# Side chains at the interface of a minibinder and a DUF4362 protein

The target is a DUF4362 domain-containing protein from Bacillaceae, possibly a single domain of it.

Target sequence: MIKIKKTSKLLGTVDMHGDIENIDRFKKFINNFDKGQKDSIRVIRYTTEGDPVLRDLEYDGEAIISTFDTRRDKYGKGSINTATCESIEEVETAERTDYLLDDCENIADHTILVIWK

Starting minibinder sequence: SEIKKEVIDNFKYALRSLGVTKEVDEIAERLYKKSIEVLKKYGVLTEEGMKKYLSKRIVYDRLLSIKQNNPNPTMEEIIKAFEKRFDVFVGKNQ

Folding the sequences together gives this model.
Amino acid sequence: MIKIKKTSKLLGTVDMHGDIENIDRFKKFINNFDKGQKDSIRVIRYTTEGDPVLRDLEYDGEAIISTFDTRRDKYGKGSINTATCESIEEVETAERTDYLLDDCENIADHTILVIWK
Amino acid sequence: SEIKKEVIDNFKYALRSLGVTKEVDEIAERLYKKSIEVLKKYGVLTEEGMKKYLSKRIVYDRLLSIKQNNPNPTMEEIIKAFEKRFDVFVGKNQ
């Protein structure tokens, strides 16, 4: 896996097929959202094939704008999807916790981050 | 076998978790068959190989990638995309 430091560190959390770097930045984003405070984050997930899938979240104090970009995934069709969502749902099971965008308009995929136990 | 059942259960788990509700049993069986073909192709069809490449987390991540690129995939689209991605994944680790 190639280094992913500086650009991701600026606004991002990186998911390496369940090995998550900079999770504290994601937790900060969730906390700011819960407080109604503006924040922006990039969540990068690397596929098992090694390609990055990008999700940018912008919370403006009222809504979350999600830009989901799969254009760098060599084994998919590649697209970019912008959605407006009202909330984030945390769904915990015995095996994992999912963070999902909820109450969305024009959303292609609602999975922000999956944390395995 | 125990490992076969475990891998099929991993596929069913991922499919259901990602909102696939139709034909889950059939899709899981076909994904299992394709995964075995690929592991055999690369000479890693062993209990260790199946655990390495077909763990619950790895299977979930792969199906998530397919769904993220095709939100409402047909059965055939799931199987075709899985085989393509899985072949690359296993091949790169050789």

Every structure and outcome here came from computer prediction, and none was measured in an experiment.

## Helices 4 and 5 against the target's charged residues

The first design changed K to A at position 56, in the binder's helix 4, where the lysine formed a salt bridge with target E95 and rested against target W116. Predicted affinity fell. Alanine lost the bridge and only grazed W116, and binder Y13 also lost contact with that tryptophan. Lysine probably served two purposes, offering a charged tip to the glutamate and a carbon stem to the aromatic ring.

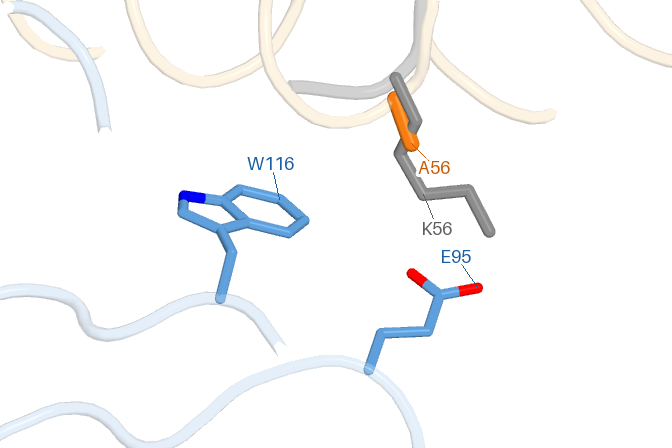
K to A at binder position 56 near target E95 and W116, with the old side chain gray, the new one orange and target residues blue. In every panel, a dashed line is a polar contact in that particular model; a bond that most other predictions lack is treated as absent in the text.

In helix 5, binder R85 lay against target E49 and Y75, made salt bridges with E49 and D73, and hydrogen-bonded to the Y75 backbone. Mutating R to A at position 85 gave a predicted loss. Only the packing against E49 survived, and binder R62 lost its hydrogen bond to target T48. Removing a positive charge from between two acids was a likely cause.

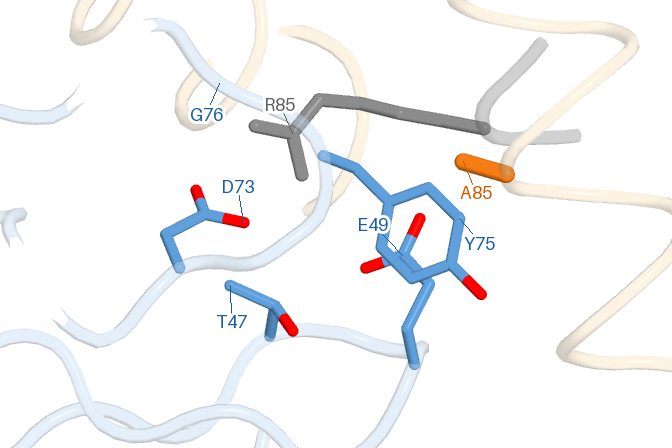
R to A at binder position 85, with target E49, D73 and Y75.

Next came Q to E at position 68 in helix 4. The glutamine hydrogen-bonded to target R45 and D109 and packed against target F68 and D109. By the model, this design was less likely to bind. Glutamate gained a salt bridge with R45 and still touched F68, but put a negative charge beside D109. A neutral amide can both donate and accept hydrogen bonds, which probably suited these oppositely charged neighbors better.

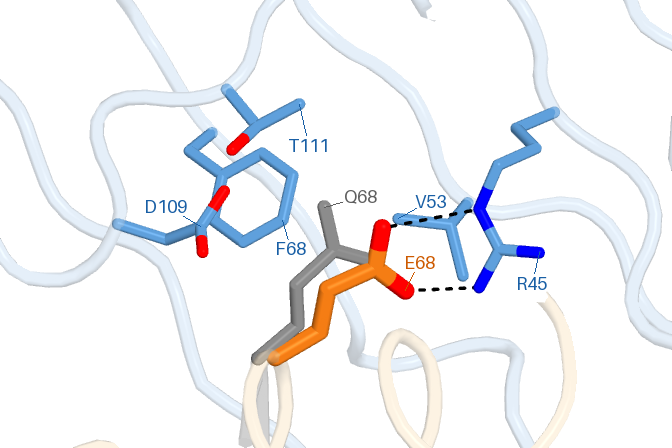
Q to E at binder position 68, with target R45, F68 and D109.

## Around the target's W116 and E49

Binder R57, in helix 4, lay against target G18 and W116. With R to E at position 57, predicted affinity was essentially unchanged. Glutamate kept the W116 contact and lost the one with G18, suggesting that arginine's positive charge had contributed little.

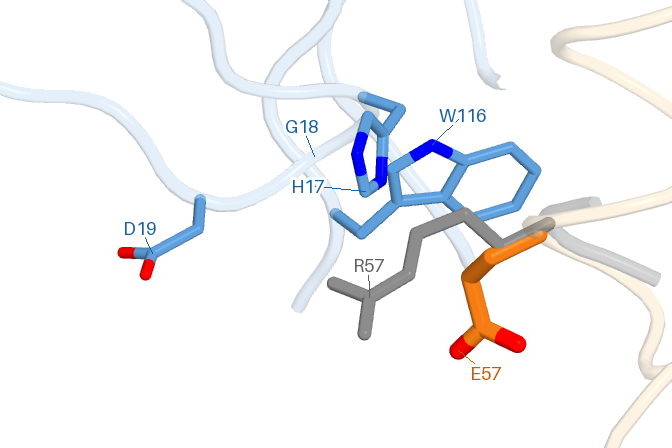
R to E at binder position 57, with target G18, D19 and W116.

The mutation Y to F at position 13 removed a hydroxyl from a helix 1 residue that touched target E95 and W116 and hydrogen-bonded to target R96. The result was a predicted loss. Phenylalanine made no stable contact with the target, so the hydroxyl may have been holding the whole ring in place.

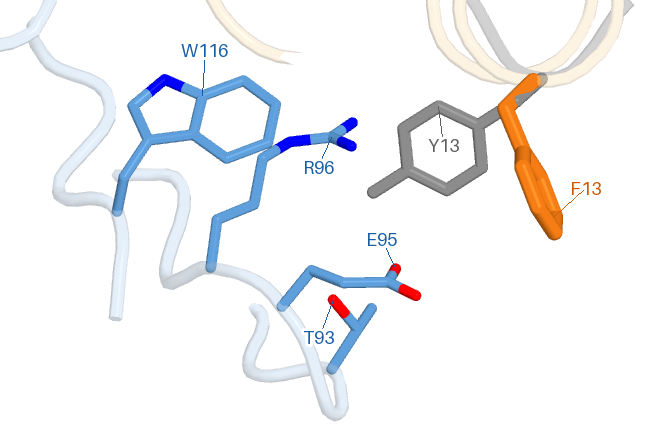
Y to F at binder position 13, with target E95, R96 and W116.

Another design changed K to R at position 92 in helix 5, where lysine hydrogen-bonded to the backbone of target E49. Predicted affinity held about steady. Arginine preserved that bond and added packing against E49, so either long, basic side chain seemed adequate. The starting sequence remained the best design so far.

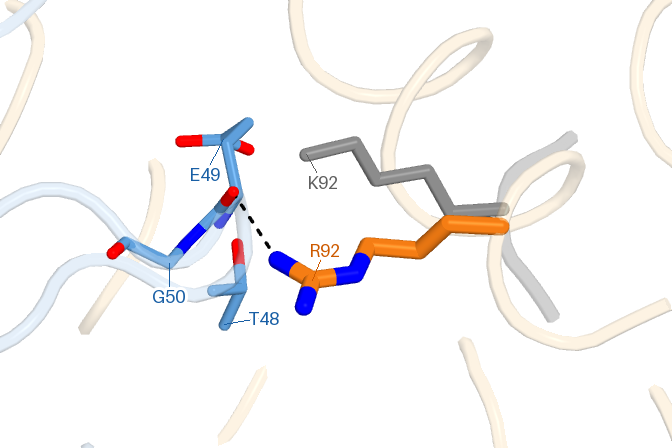
K to R at binder position 92, with target T48, E49 and G50.

The arginine against target G18 and W116 was then mutated again, this time R to K at position 57. Predicted affinity rose, making this the best design so far and the base for the next mutations. Lysine kept the W116 contact, gave up G18 and showed no new interaction, so the contacts did not explain the gain.

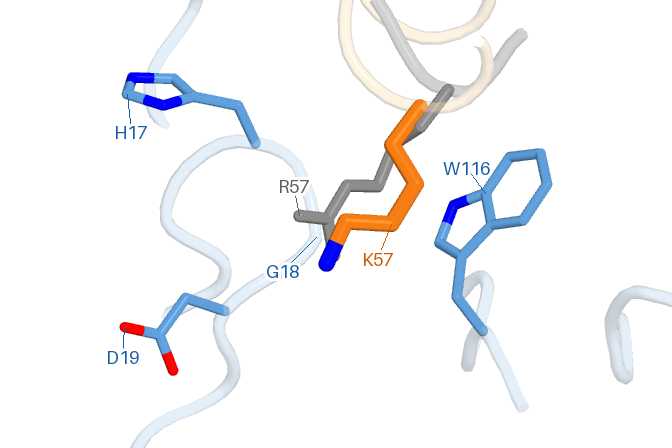
R to K at binder position 57, with target G18, D19 and W116.

R to Y at position 85 put an aromatic ring in place of the binder arginine that bridged target E49 and D73 and contacted Y75. The predicted loss was large. Tyrosine still packed against E49 and Y75 and even kept the hydrogen bond to the Y75 backbone. Both salt bridges disappeared, however, as did the contact between binder L64 and target R45. Packing and a hydrogen bond apparently could not substitute for charge.

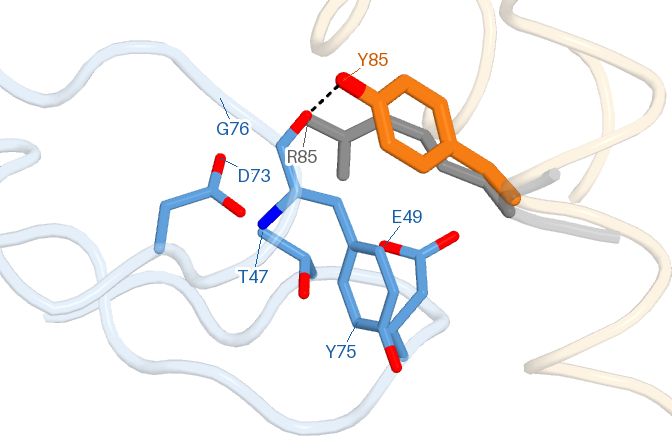
R to Y at binder position 85, with target E49, D73 and Y75.

The same arginine, between target E49 and D73, was also mutated from R to L at position 85. Predicted affinity fell sharply. Leucine touched E49 and Y75 without any polar bonds, and binder L64 again parted from target R45. Alanine, tyrosine and leucine all lacked the salt bridges, pointing to a need for positive charge here. None was carried forward.

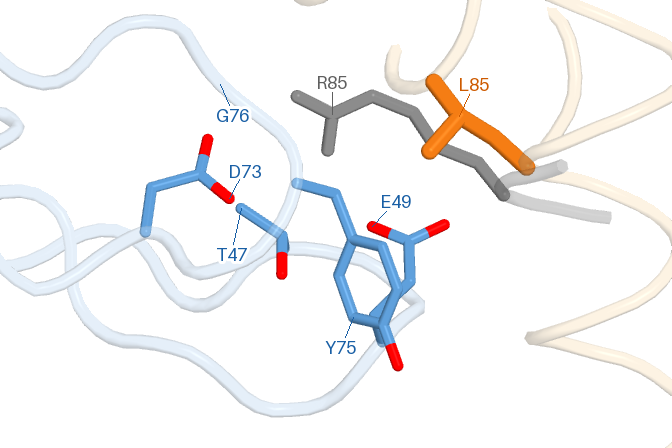
R to L at binder position 85, with target E49, D73 and Y75.

## The target's D73–K77 loop and the binder's helix 5

In helix 4, binder N69 hydrogen-bonded to target D73 and lay against target G76. Changing N to D at position 69 brought a predicted gain, and this became the best design so far. Aspartate gave up the D73 bond, packed against G76 and K77, and hydrogen-bonded to the K77 backbone. A carboxylate accepts hydrogen bonds well, and the nearby lysine may have favored its negative charge.

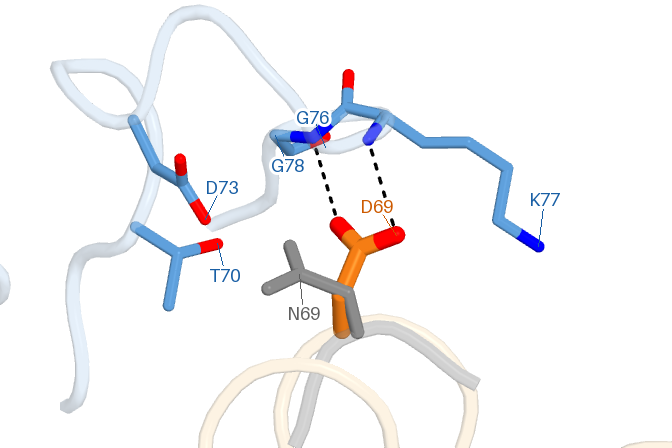
N to D at binder position 69, with target D73, G76 and K77.

The next mutation was F to L at position 86, a helix 5 residue with no stable target contact. The model rated this design more likely to bind, so it became the best design so far, carrying K57, D69 and L86. Leucine made no stable target contact either, but binder D69 gained a salt bridge and a further backbone hydrogen bond with target K77. The effect was probably indirect, perhaps through a change in how the binder's helices packed together.

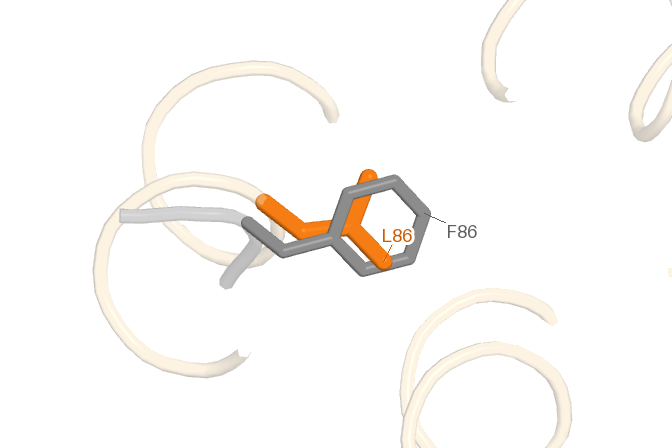
F to L at binder position 86, with no target residue near enough to be drawn.

## Helix 4 beside the target's H17 and W116

Binder D61 touched target H17 and formed a salt bridge with target R45, while lying close to the like-charged target D15. D to S at position 61 made little difference to predicted affinity and was not kept. Serine retained the H17 contact and hydrogen-bonded to R45. Relief from repulsion may have offset the loss of the bridge.

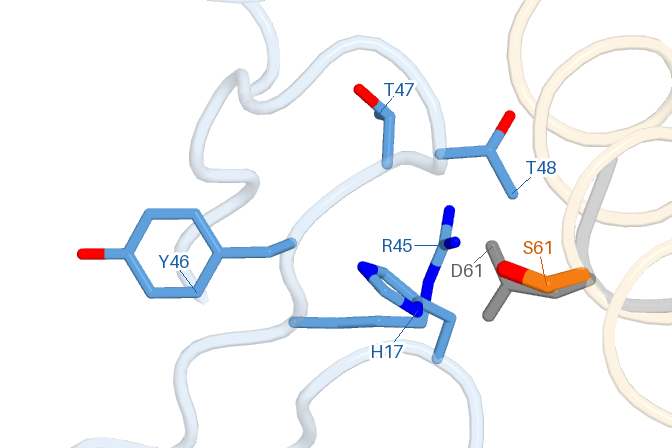
D to S at binder position 61, with target H17 and R45.

With D to P at position 61, proline replaced that same aspartate beside target H17 and R45. This design was far less likely to bind, by the model, which could not place it reliably on the target. Since serine had been tolerated, lost charge was an unlikely explanation. Proline lacks a backbone NH and probably distorted helix 4, which carried much of the interface.

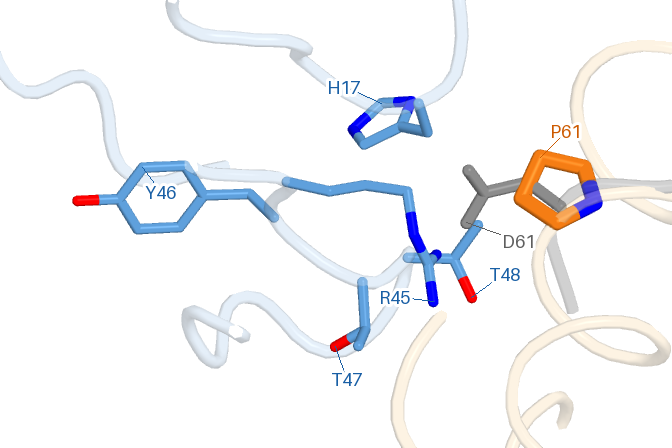
D to P at binder position 61, overlaid on the earlier design's pose, with target H17 and R45.

K to E at position 56 reversed the charge of the binder lysine that paired with target E95 and lay against W116. A large predicted loss followed, and the binding arrangement became uncertain. Glutamate would have faced another acid, so repulsion plausibly compounded the loss of the bridge already seen with alanine.

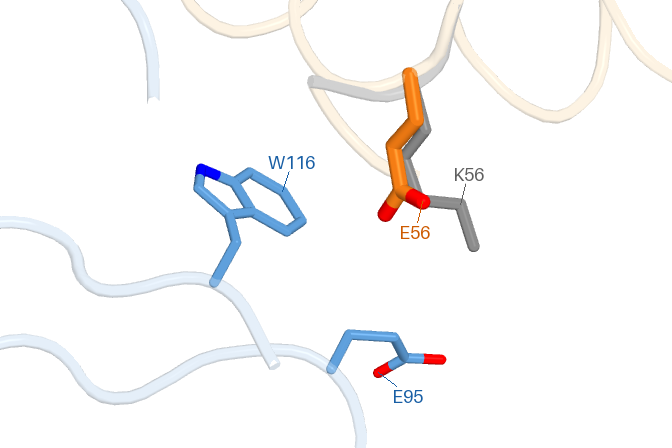
K to E at binder position 56, overlaid on the earlier design's pose, with target E95 and W116.

In the best design so far, binder K57 now formed a salt bridge with target D19 as well as touching W116. After K to I at position 57, predicted affinity dropped steeply. No trustworthy model of the complex emerged. Isoleucine could not pair with D19, and its branched, nonpolar shape may have fitted poorly where flexible, charged side chains had been accepted.

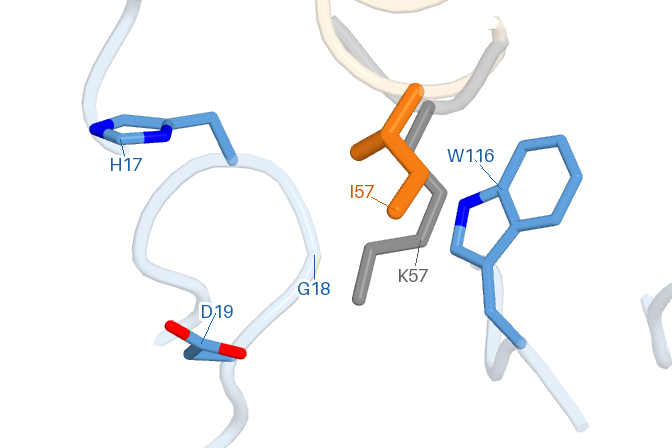
K to I at binder position 57, overlaid on the earlier design's pose, with target D19 and W116.

K to M at position 57 replaced the lysine beside target D19 and W116 with an unbranched, uncharged side chain. The design suffered a large predicted loss. Methionine lay against target R45 and T48 instead, suggesting that the binder had shifted, and binder R62 gained a salt bridge with target E49. Since glutamate had earlier matched arginine, this position may have needed polarity more than positive charge as such.

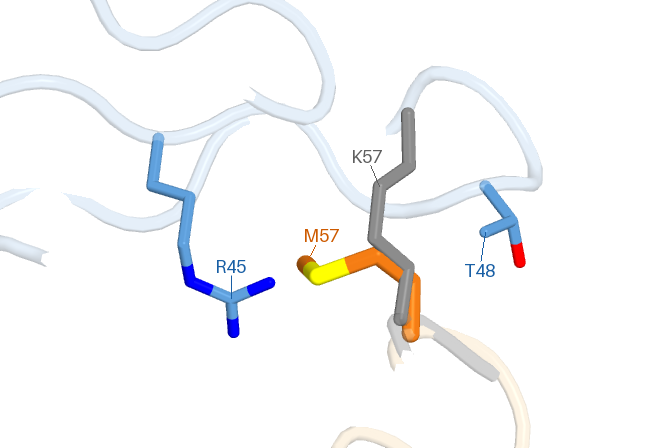
K to M at binder position 57, with the old binder overlaid on the new pose and target R45 and T48 drawn.

## The complex as a whole

The best design overall combined R to K at position 57, N to D at position 69 and F to L at position 86. Its predicted affinity was far above that of the starting design, and its interface was modelled with confidence.

Final minibinder sequence: SEIKKEVIDNFKYALRSLGVTKEVDEIAERLYKKSIEVLKKYGVLTEEGMKKYLSKKIVYDRLLSIKQDNPNPTMEEIIKAFEKRLDVFVGKNQ

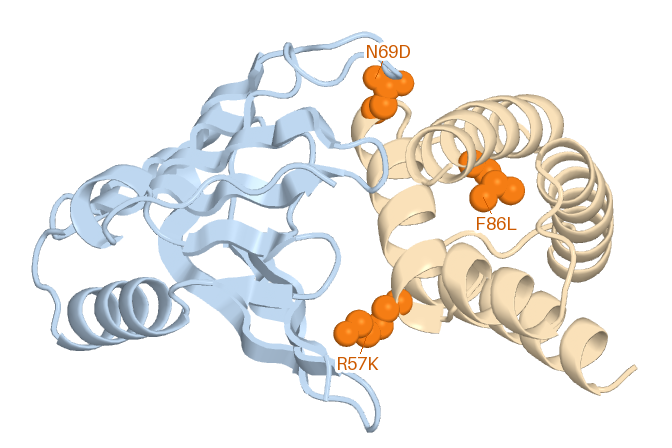
The whole final complex, with the target pale blue, the binder pale orange and the side chains that differ from the start as orange spheres.

## What this target wants from a binder

The predictions favored positive side chains at binder positions 56 and 85, with lysine facing target E95 and arginine bridging target E49 and D73. They also favored a tyrosine hydroxyl at 13 for target R96, a neutral amide at 68 between target R45 and D109, and aspartate at 69 beside target K77. Lysine did best at 57, near target D19 and W116, and leucine was preferred to phenylalanine at 86, without direct target contact.

Position 61 accepted aspartate or serine, and 92 accepted lysine or arginine. Binder Y60, against target R96, V114 and W116, and binder V88 and F89, against the target's loops, supplied packing in the model but were never varied.

The predictions argued against shortening or reversing the charge of the lysine at 56, uncharged residues at 85, phenylalanine at 13, an acid at 68, hydrophobic residues at 57 and proline at 61 within helix 4.